# Antibody Fv replacements at the interface with Q9LSS7

The target was the protein with UniProt accession Q9LSS7.

Target sequence: MGNTSDDDKILSYEDVVLRRSDLDILNGPIFLNDRVIEFYLSFLSTVHSSTTISLIPPSIAFWISNCPDTEYLKDFMKPLNLRDKDLLILPVNDNSNVEVAEGGLHWSLLVYYKEANTFVHHDSYMGVNRWSAKQLFKAVSPFVSNGDASYKECTDTPQQKNGYDCGVFLLATARVICEWFSSGGMKNRDELWFANVKETVPDLVNHLREEILALIKKLMSESVSK

Starting Fv, numbered sequentially along each chain: VH: QVQLQESGPGLVKPSQTLSLTCSFSGFSLSTTSVGVGWIRQPSGKGLEWLAYINWGKAKSYNPSLKSRLTISKDTSKNQVSLKITSVTAADTAVYFCARVPASRFDYWGQGTLVTVSS VL: DIQMTQSTSSLSASVGDRVTITCRASQRIVHYLAWYQQKPGKAVKLLIYSASSLQSGVPSRFSGSGSGTDYTLTISSLQQEDFATYFCQQSYSEPWTFGQGTKLEIK

Modelled complex:
Amino acid sequence: MGNTSDDDKILSYEDVVLRRSDLDILNGPIFLNDRVIEFYLSFLSTVHSSTTISLIPPSIAFWISNCPDTEYLKDFMKPLNLRDKDLLILPVNDNSNVEVAEGGLHWSLLVYYKEANTFVHHDSYMGVNRWSAKQLFKAVSPFVSNGDASYKECTDTPQQKNGYDCGVFLLATARVICEWFSSGGMKNRDELWFANVKETVPDLVNHLREEILALIKKLMSESVSK
Amino acid sequence: QVQLQESGPGLVKPSQTLSLTCSFSGFSLSTTSVGVGWIRQPSGKGLEWLAYINWGKAKSYNPSLKSRLTISKDTSKNQVSLKITSVTAADTAVYFCARVPASRFDYWGQGTLVTVSS
Amino acid sequence: DIQMTQSTSSLSASVGDRVTITCRASQRIVHYLAWYQQKPGKAVKLLIYSASSLQSGVPSRFSGSGSGTDYTLTISSLQQEDFATYFCQQSYSEPWTFGQGTKLEIK
């Protein structure tokens, strides 16, 4: 084995600390971990100005879904100020039970769009994360509306062809939705971002690992110069 | 509801090209994020995935037969076609098409038998 | 390529029995596994996907479990219509591959 520890820090970006092993994950046909997902969501947050968009870190979304006490949840949610957001990007993970060692290996995306008062679930492995997404929806809905938001499964979501790219689909879909919103958003309540996602995500997922690697290397170089 | 049906020649001579067509209804490749795949089963044997095509441009082939396979679609007719070149007796099988959401086959046709024989 | 092995090629059982069918992958497939039912002259039916998720319209007596390399299909109370051949399939990596099948026969 190499002498370099998996704990070797390579970059601090916003609140995320990336390590050497995270680069290996991006290089291989390997399931994306929480750190890579949080990193890229954090990057999207800086690119798209987060005053009306909130991209929720995986750990925060997991905690919200699994909070055992509604009073703790209220206190936790208050500083997030979700009622003032027009768009929420929420990663969904299928491991709602921490005792199941391999249950947390599927990522999908839950999106709230205030103008439509609707949560939309995008699952690149159709049917798998429906329960987890509904739990997150139920936990978040009271804090963005009066609990009357609609929930929709998007059946036109691009579908993965392997067992390790679900995180890539999550990030690609989040990016396309952020770009849609930043370009003016709703043209038609029935269309939202669905056509953009269907048309763009399949090609984007073929290159996104390389794009994220290049981004990390660029940021590492800029960090050293400072 | 969702239905798929295979059609093919029944009998093909060795070295010829086998052409198969999958006609489907109850879904469209232009309006859903699903694909269509081909699977075959030689008599008394297991299932072998052959090829996949989706709503966009993505195509996949089983590497063991890749050089002989061509999958194509006609979205307006709700049809997917598979060609297998240079067939031998080893290509004798029941051929199935199926709808593919996320790398699984949720609806299958009933299959069509193709025999490769002189 | 990921090989899928169903060690039992045939299994005899009676109506009302609890039946388990096993499937082993040559490497970890992380729940990307489906189960299918095949009857002669009939279209193949998807029963289970993602190792344990029940396909719409499939009776609840069918269930799937397992992790890593070892997976099982369980029929909790066998019915007359359940006599068929059962295949597992991994969806973790292309080429998507199937087990050789387990034929469930009436005793």
């Amino acid at each position: 084995m190499g002498n370099t520890s998996d704990d070797d820090k390579i970059l601090s970006y916003e609140d995320v600390v990336l390590r050497r092993s995270d680069l290996d994950i991006l290089n291989g046909p390997i399931f994306l971990n929480d750190r890579v997902i949080e990193f890229y969501l954090s990057f999207l947050s800086t690119v798209h100005s987060s005053t009306t968009i909130s991209l929720i870190p995986p750990s925060i979304a997991f905690w919200i879904s699994n909070c055992p006490d509604t009073e703790y949840l209220k206190d936790f949610m208050k500083p997030l100020n979700l009622r003032d957001k027009d768009l929420l990007i929420l990663p969904v993970n299928d491991n709602s039970n921490v005792e199941v060692a391999e249950g947390g290996l599927h990522w999908s995306l839950l999106v709230y769009y205030k103008e439509a008062n609707t949560f939309v679930h995008h699952d690149s492995y159709m049917g798998v994360n429906r329960w987890s997404a509904k739990q997150l929806f139920k936990a978040v809905s009271p804090f963005v509306s009066n609990g009357d938001a609609s929930y929709k499964e998007c059946t036109d979501t691009p579908q993965q062809k392997n067992g390790y790219d679900c995180g890539v689909f999550l990030l690609a879909t989040a990016r396309v939705i952020c770009e849609w919103f930043s370009s003016g958003g709703m043209k038609n309540r029935d269309e939202l971002w669905f056509a953009n996602v269907k048309e763009t995500v399949p090609d984007l997922v073929n290159h996104l690992r390389e794009e994220i690697l290049a981004l990390i290397k660029k940021l590492m170089s800029e960090s050293v110069s400072k | 509801q969702v239905q798929l049906q295979e059609s093919g020649p029944g009998l093909v001579k060795p070295s010829q090209t086998l052409s198969l067509t999958c006609s489907f209804s109850g879904f469209s490749l232009s309006t859903t994020s699903v694909g269509v795949g081909w699977i075959r089963q030689p008599s008394g044997k297991g299932l072998e995935w052959l090829a996949y095509i989706n709503w966009g441009k993505a195509k996949s082939y089983n590497p063991s037969l890749k050089s002989r396979l061509t999958i194509s679609k006609d979205t307006s007719k709700n049809q997917v076609s598979l060609k297998i070149t240079s067939v031998t007796a080893a290509d004798t099988a029941v051929y199935f098409c199926a709808r593919v959401p996320a790398s699984r086959f949720d609806y299958w046709g009933q299959g069509t038998l193709v025999t490769v024989s002189s | 390529d990921i090989q899928m092995t169903q060690s039992t090629s045939s299994l005899s059982a009676s109506v009302g029995d609890r039946v388990t069918i096993t499937c082993r992958a040559s490497q970890r497939i992380v729940h990307y596994l489906a189960w299918y039912q095949q009857k002669p002259g009939k279209a193949v039916k998807l029963l289970i996907y993602s190792a344990s998720s029940l396909q719409s319209g499939v009776p609840s007596r069918f269930s799937g479990s397992g992790s890593g390399t070892d997976y099982t299909l369980t029929i909790s109370s066998l019915q007359q219509e359940d006599f068929a051949t059962y295949f597992c399939q991994q969806s973790y990596s292309e080429p998507w591959t199937f087990g050789q099948g387990t034929k469930l026969e009436i005793k």

All structures and outcomes here were computed from predictions of the binding interface, and none was measured.

## The loops around target Y125 and K161

The first candidate carried heavy-chain A102W in CDR-H3, where the alanine had rested against target Y125 and Q159. Predicted binding strength was far lower than for the starting design, which remained the template. The Fv could not be placed reliably on the target. A likely reason was that a space suited to a methyl group had no room for an indole ring.

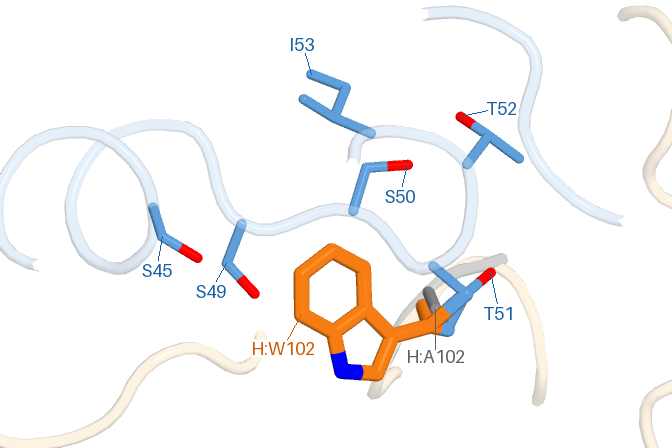
Heavy-chain A102W is shown near target S45, S49 and I53, with the old binder laid onto the new pose, the old side chain gray, the new one orange and target residues blue. These views use one predicted model apiece and draw its polar contacts as dashes; the text counts only contacts that most of the models share.

The next replacement was light-chain W96E in CDR-L3. The tryptophan had lain against target K161 and hydrogen-bonded to its backbone. With W96E in place, the target was predicted to be engaged far worse than by the template, which was kept. No dependable binding orientation emerged. Although glutamate can pair with lysine, this position probably needed a broad ring against the lysine's hydrocarbon stem and a hydrogen-bond donor for its backbone.

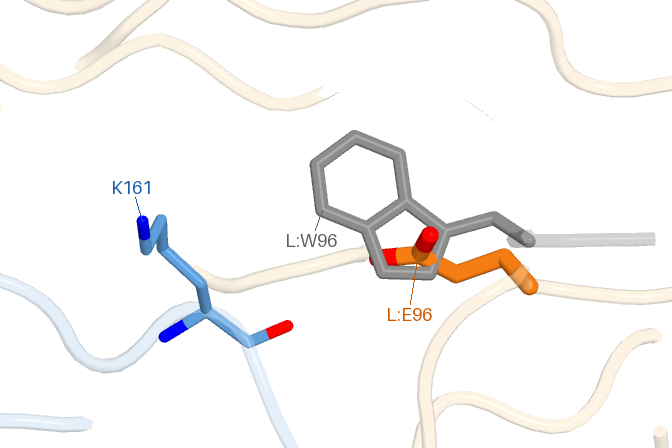
Light-chain W96E is shown beside target K161.

Light-chain Y92H/W96E combined that glutamate with another CDR-L3 replacement. While W96 had held target K161, Y92 had contacted target G163 and Y164 and shared a backbone-to-backbone hydrogen bond with G163. On this prediction, the pair would make binding far weaker, so the template stayed. The placement of the Fv was again uncertain. W96E alone had been enough for such a loss, so little could be learned about the histidine.

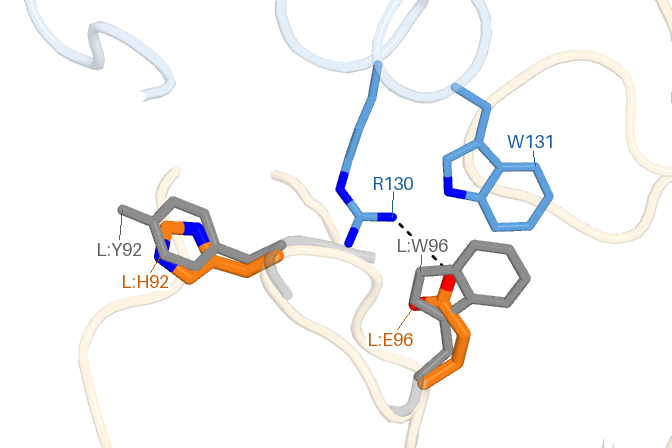
Light-chain Y92H/W96E is shown with target R130 and W131, the old binder laid onto the new pose.

Light-chain V30T/W96Y changed the CDR-L1 valine that had touched target L105, along with the tryptophan on target K161. Computed binding strength was higher than for the template, and this candidate became the new template. T30 only grazed target E102 and G163, while Y96 preserved both the contact with K161 and the hydrogen bond to its backbone. Heavy-chain S60 lost its hydrogen bond to K161, and heavy-chain S103 lost those to the target backbone at Q160 and K161. Tyrosine apparently supplied the ring and donor that glutamate lacked, but the contacts did not explain the gain, and neither replacement could be credited alone.

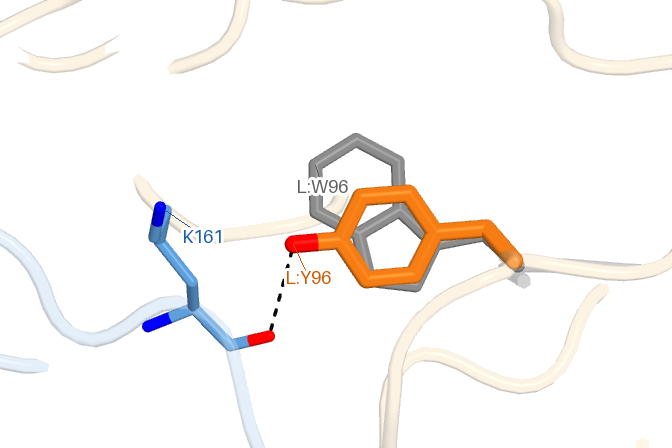
Light-chain W96Y is shown beside target K161.

## The heavy-chain edge at target K198

Heavy-chain T31W was paired with light-chain Y96W. T31, in CDR-H1, had only brushed target D156 and K198, and Y96 had held target K161. With both tryptophans in place, modelled engagement was far worse than for the template, and neither was carried forward. The complex had no trustworthy arrangement. Because the starting design had accommodated light-chain W96, suspicion fell on the added bulk at heavy-chain 31, although that replacement was not tested alone.

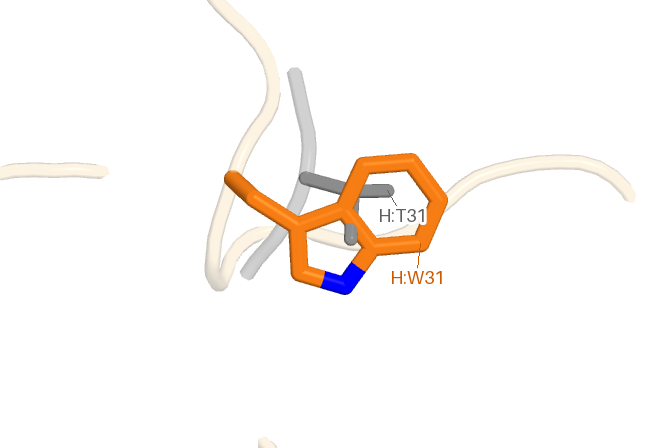
Heavy-chain T31W is shown with the old binder laid onto the new pose.

Heavy-chain W55Y replaced a CDR-H2 tryptophan that had leaned on the helical target residues K198 and P202. The prediction was for much stronger binding, and the candidate became the template. Y55 gave up the P202 contact but stayed against K198 and added a hydrogen bond to its backbone. The smaller ring with its hydroxyl probably suited a helix surface that offered both hydrocarbon to cover and an accessible backbone group.

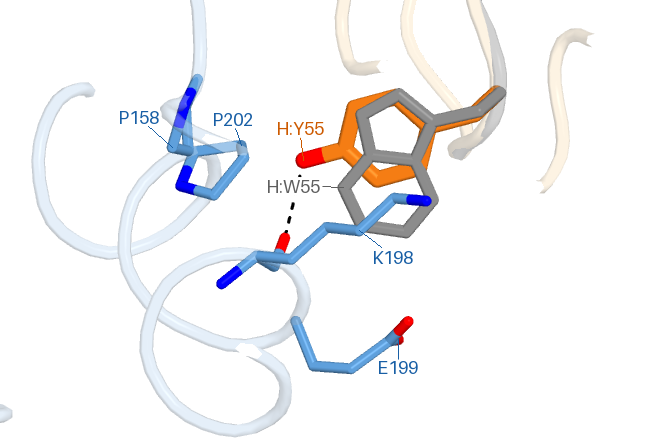
Heavy-chain W55Y is shown with target P158, K198, E199 and P202.

## CDR-H3 and the surrounding loops

In heavy-chain T32Q/S103V, the old threonine had skimmed target T155, D156 and K198, and the old serine had sat against target K161. Predicted binding strength seemed about level with the template, which was retained. Q32 remained peripheral, while V103 reached target Y125 and N162 as well as K161. Heavy-chain S60 regained its hydrogen bond to K161, but heavy-chain Y55 lost its bond to K198 and light-chain S91 its bond to Y125. The gains and losses may have cancelled.

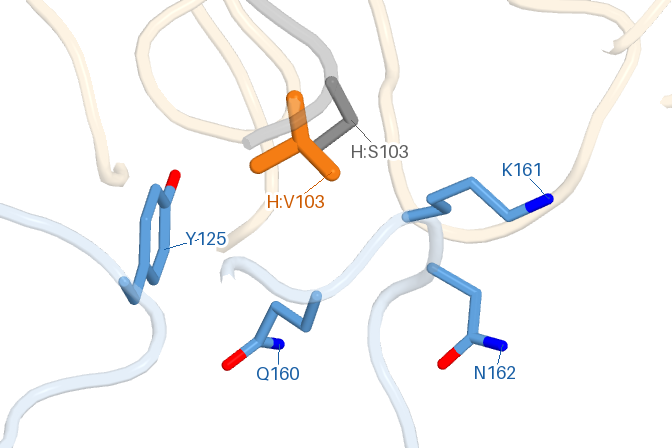
Heavy-chain S103V is shown with target Y125, Q160, K161 and N162.

Heavy-chain A102I/R104Y altered the alanine next to target Y125 and Q159 and the arginine that had hydrogen-bonded to the backbone of target M126. With this pair in place, the target was expected to be engaged far worse, and the template was unchanged. The model gave no reliable pose from which to read contacts. Together with A102W, this suggested that heavy-chain 102 had little room for a larger side chain, though a contribution from R104Y could not be excluded.

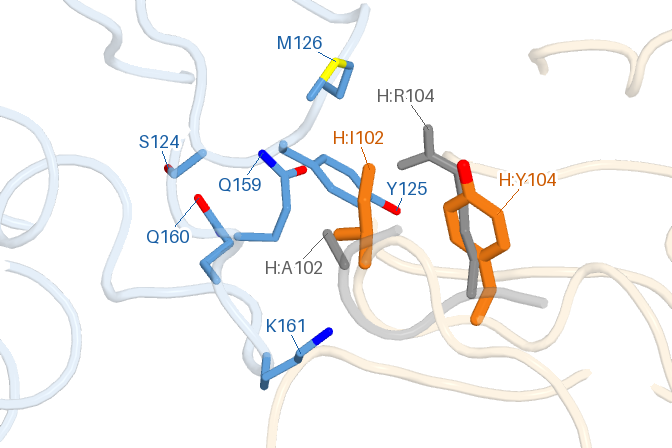
Heavy-chain A102I/R104Y is shown with target Y125, M126, Q159 and K161.

Heavy-chain R104L came with light-chain Y92L, replacing the arginine bonded to target M126 and the tyrosine lying on target G163 and Y164. On this prediction, binding would probably be weaker, so the template was kept. L104 settled against target Y125 and M126. L92 retained the contact and backbone hydrogen bond with G163 but no longer reached Y164. Hydrogen bonds also shifted along CDR-H1, and light-chain Y32 lost its bond to target Q160. Losing the aromatic contact with Y164 was one plausible cost, but the replacements were not separated.

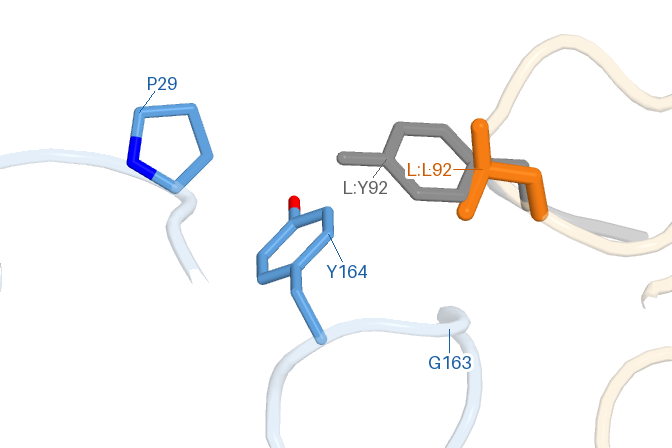
Light-chain Y92L is shown with target P29, G163 and Y164.

Heavy-chain R104F was combined with light-chain S50A. The arginine had bonded to the backbone of target M126, and the CDR-L2 serine had made only glancing contact with target Y125 and V128. Modelled binding strength was higher than for the template, and both replacements were carried forward. F104 lay against Y125 and M126, and A50 closed onto Y125. Heavy-chain A102 exchanged target Q159 for M126, and the backbone hydrogen bond to target K198 passed from heavy-chain S30 to T31. Nonpolar cover plausibly suited this tyrosine and methionine patch. However, leucine at heavy-chain 104 had reached the same residues in a candidate that showed no gain, and neither F104 nor A50 was tested alone.

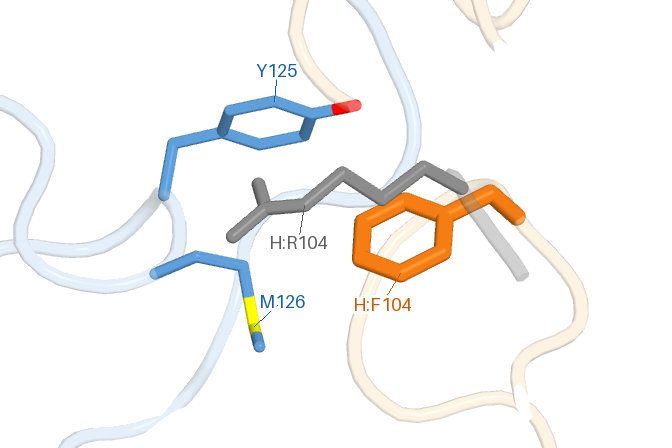
Heavy-chain R104F is shown with target Y125 and M126.

## CDR-H2 and the light-chain loops

Heavy-chain G56D added a side chain at a CDR-H2 position that had made no consistent contact with the target. With G56D in place, predicted engagement was better, and this candidate became the template. D56 rested on target P202, the residue that neighbouring heavy-chain 55 had released on becoming tyrosine. No salt bridge appeared, so the benefit more likely came from modest packing or a change in loop flexibility than from charge pairing.

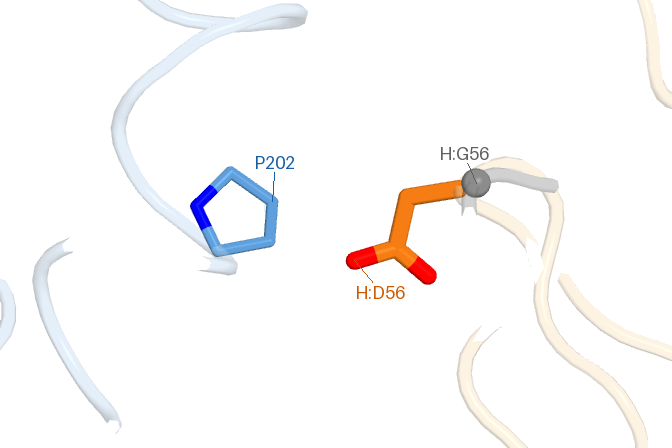
Heavy-chain G56D is shown beside target P202.

Light-chain Y32T removed a CDR-L1 ring that had contacted target Y125 and G163 and hydrogen-bonded to target Q160. The prediction left binding about the same, and the template kept its tyrosine. T32 still touched Y125 and G163 but made no bond to Q160. Light-chain R28 gained contacts with target E102 and G103, and light-chain T30 with target F31, while heavy-chain T31 and light-chain S91 lost hydrogen bonds. The rest of CDR-L1 may have compensated for the smaller residue.

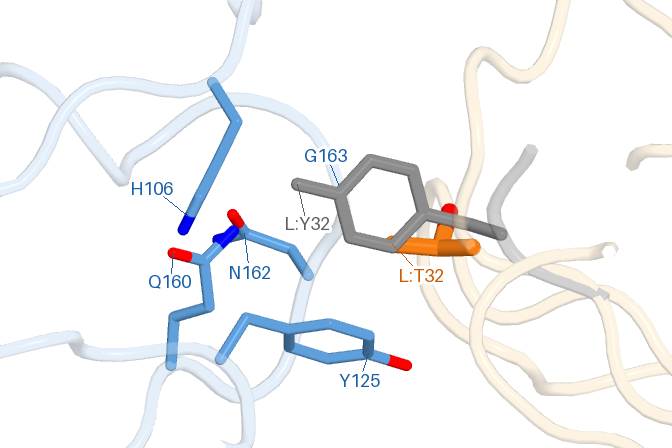
Light-chain Y32T is shown with target H106, Y125, Q160, N162 and G163.

Heavy-chain D56W replaced the aspartate resting on target P202. Computed binding strength was far lower than for the template, so D56 stayed. W56 spread across target E199, P202 and D203, but heavy-chain T31 lost its backbone hydrogen bond to target K198, and heavy-chain S33 lost backbone-mediated bonds to target D156. The large ring may have shifted the Fv, gaining local contact at the expense of CDR-H1.

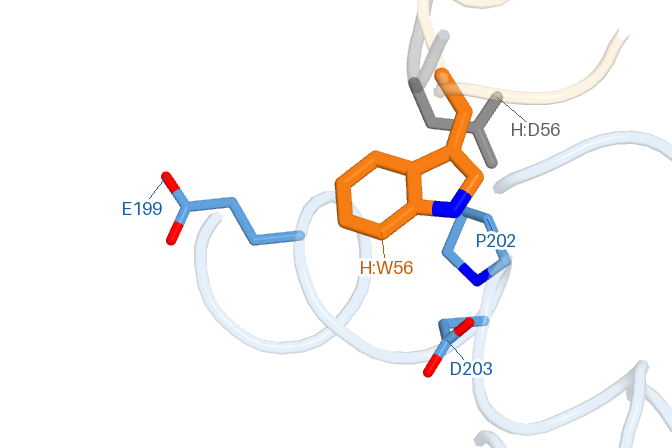
Heavy-chain D56W is shown with target E199, P202 and D203.

Heavy-chain Y55W was paired with light-chain S91M. Y55 had lain against target K198 and bonded to its backbone, and S91 in CDR-L3 had hydrogen-bonded to target Y125. With this pair in place, the target was predicted to be engaged far worse than by the template, which was retained. W55 touched K198 and P202 and M91 touched Y125, but neither kept its predecessor's hydrogen bond. Heavy-chain D56 also lost contact with target P202. The earlier W55Y result suggested that tryptophan accounted for at least part of the loss, leaving the methionine's share unknown.

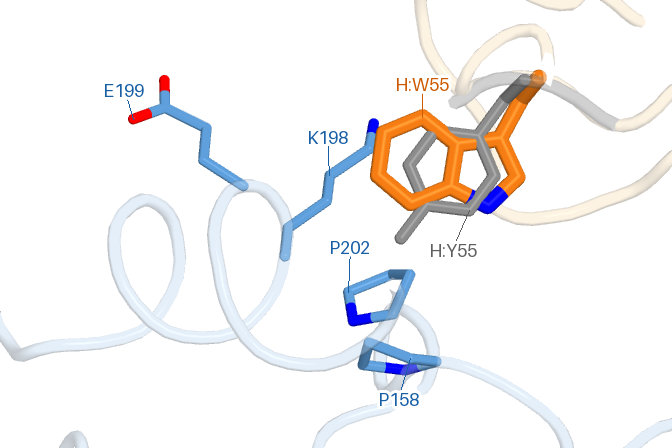
Heavy-chain Y55W is shown with target P158, K198, E199 and P202.

## The interface as a whole

The best design overall carried heavy-chain W55Y/G56D/R104F and light-chain V30T/S50A/W96Y. It was predicted to bind far better than the starting Fv, with a confidently modelled interface.

Final sequence: VH: QVQLQESGPGLVKPSQTLSLTCSFSGFSLSTTSVGVGWIRQPSGKGLEWLAYINYDKAKSYNPSLKSRLTISKDTSKNQVSLKITSVTAADTAVYFCARVPASFFDYWGQGTLVTVSS VL: DIQMTQSTSSLSASVGDRVTITCRASQRITHYLAWYQQKPGKAVKLLIYAASSLQSGVPSRFSGSGSGTDYTLTISSLQQEDFATYFCQQSYSEPYTFGQGTKLEIK

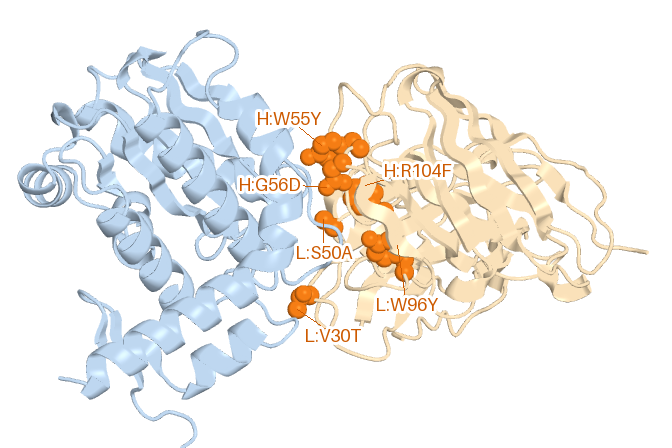
The whole final complex is shown with the target pale blue, the binder pale orange and the side chains that differ from the start as orange spheres.

Around target Y125 and M126, the predictions favored a largely nonpolar surface: a small alanine at heavy-chain 102, with heavy-chain F104 and light-chain A50 supported as a pair. Heavy-chain S103 and light-chain S91 added hydrogen bonds to Y125. Along the target loop from K161 to Y164, they favored an aromatic hydrogen-bond donor at light-chain 96 and, less certainly, tyrosine at light-chain 92. Light-chain 32 tolerated threonine, and heavy-chain 103 tolerated valine alongside T32Q.

At target K198 and P202, the clearest preference was for tyrosine at heavy-chain 55, with a compact aspartate at 56, while heavy-chain T31 and S33 hydrogen-bonded to target K198 and D156. The predictions argued against glutamate at light-chain 96, bulk at heavy-chain 102, and tryptophan at heavy-chain 55, 56 and probably 31. Overall, they favored side chains that fitted the available space and preserved nearby hydrogen bonds over those that simply touched more of the target.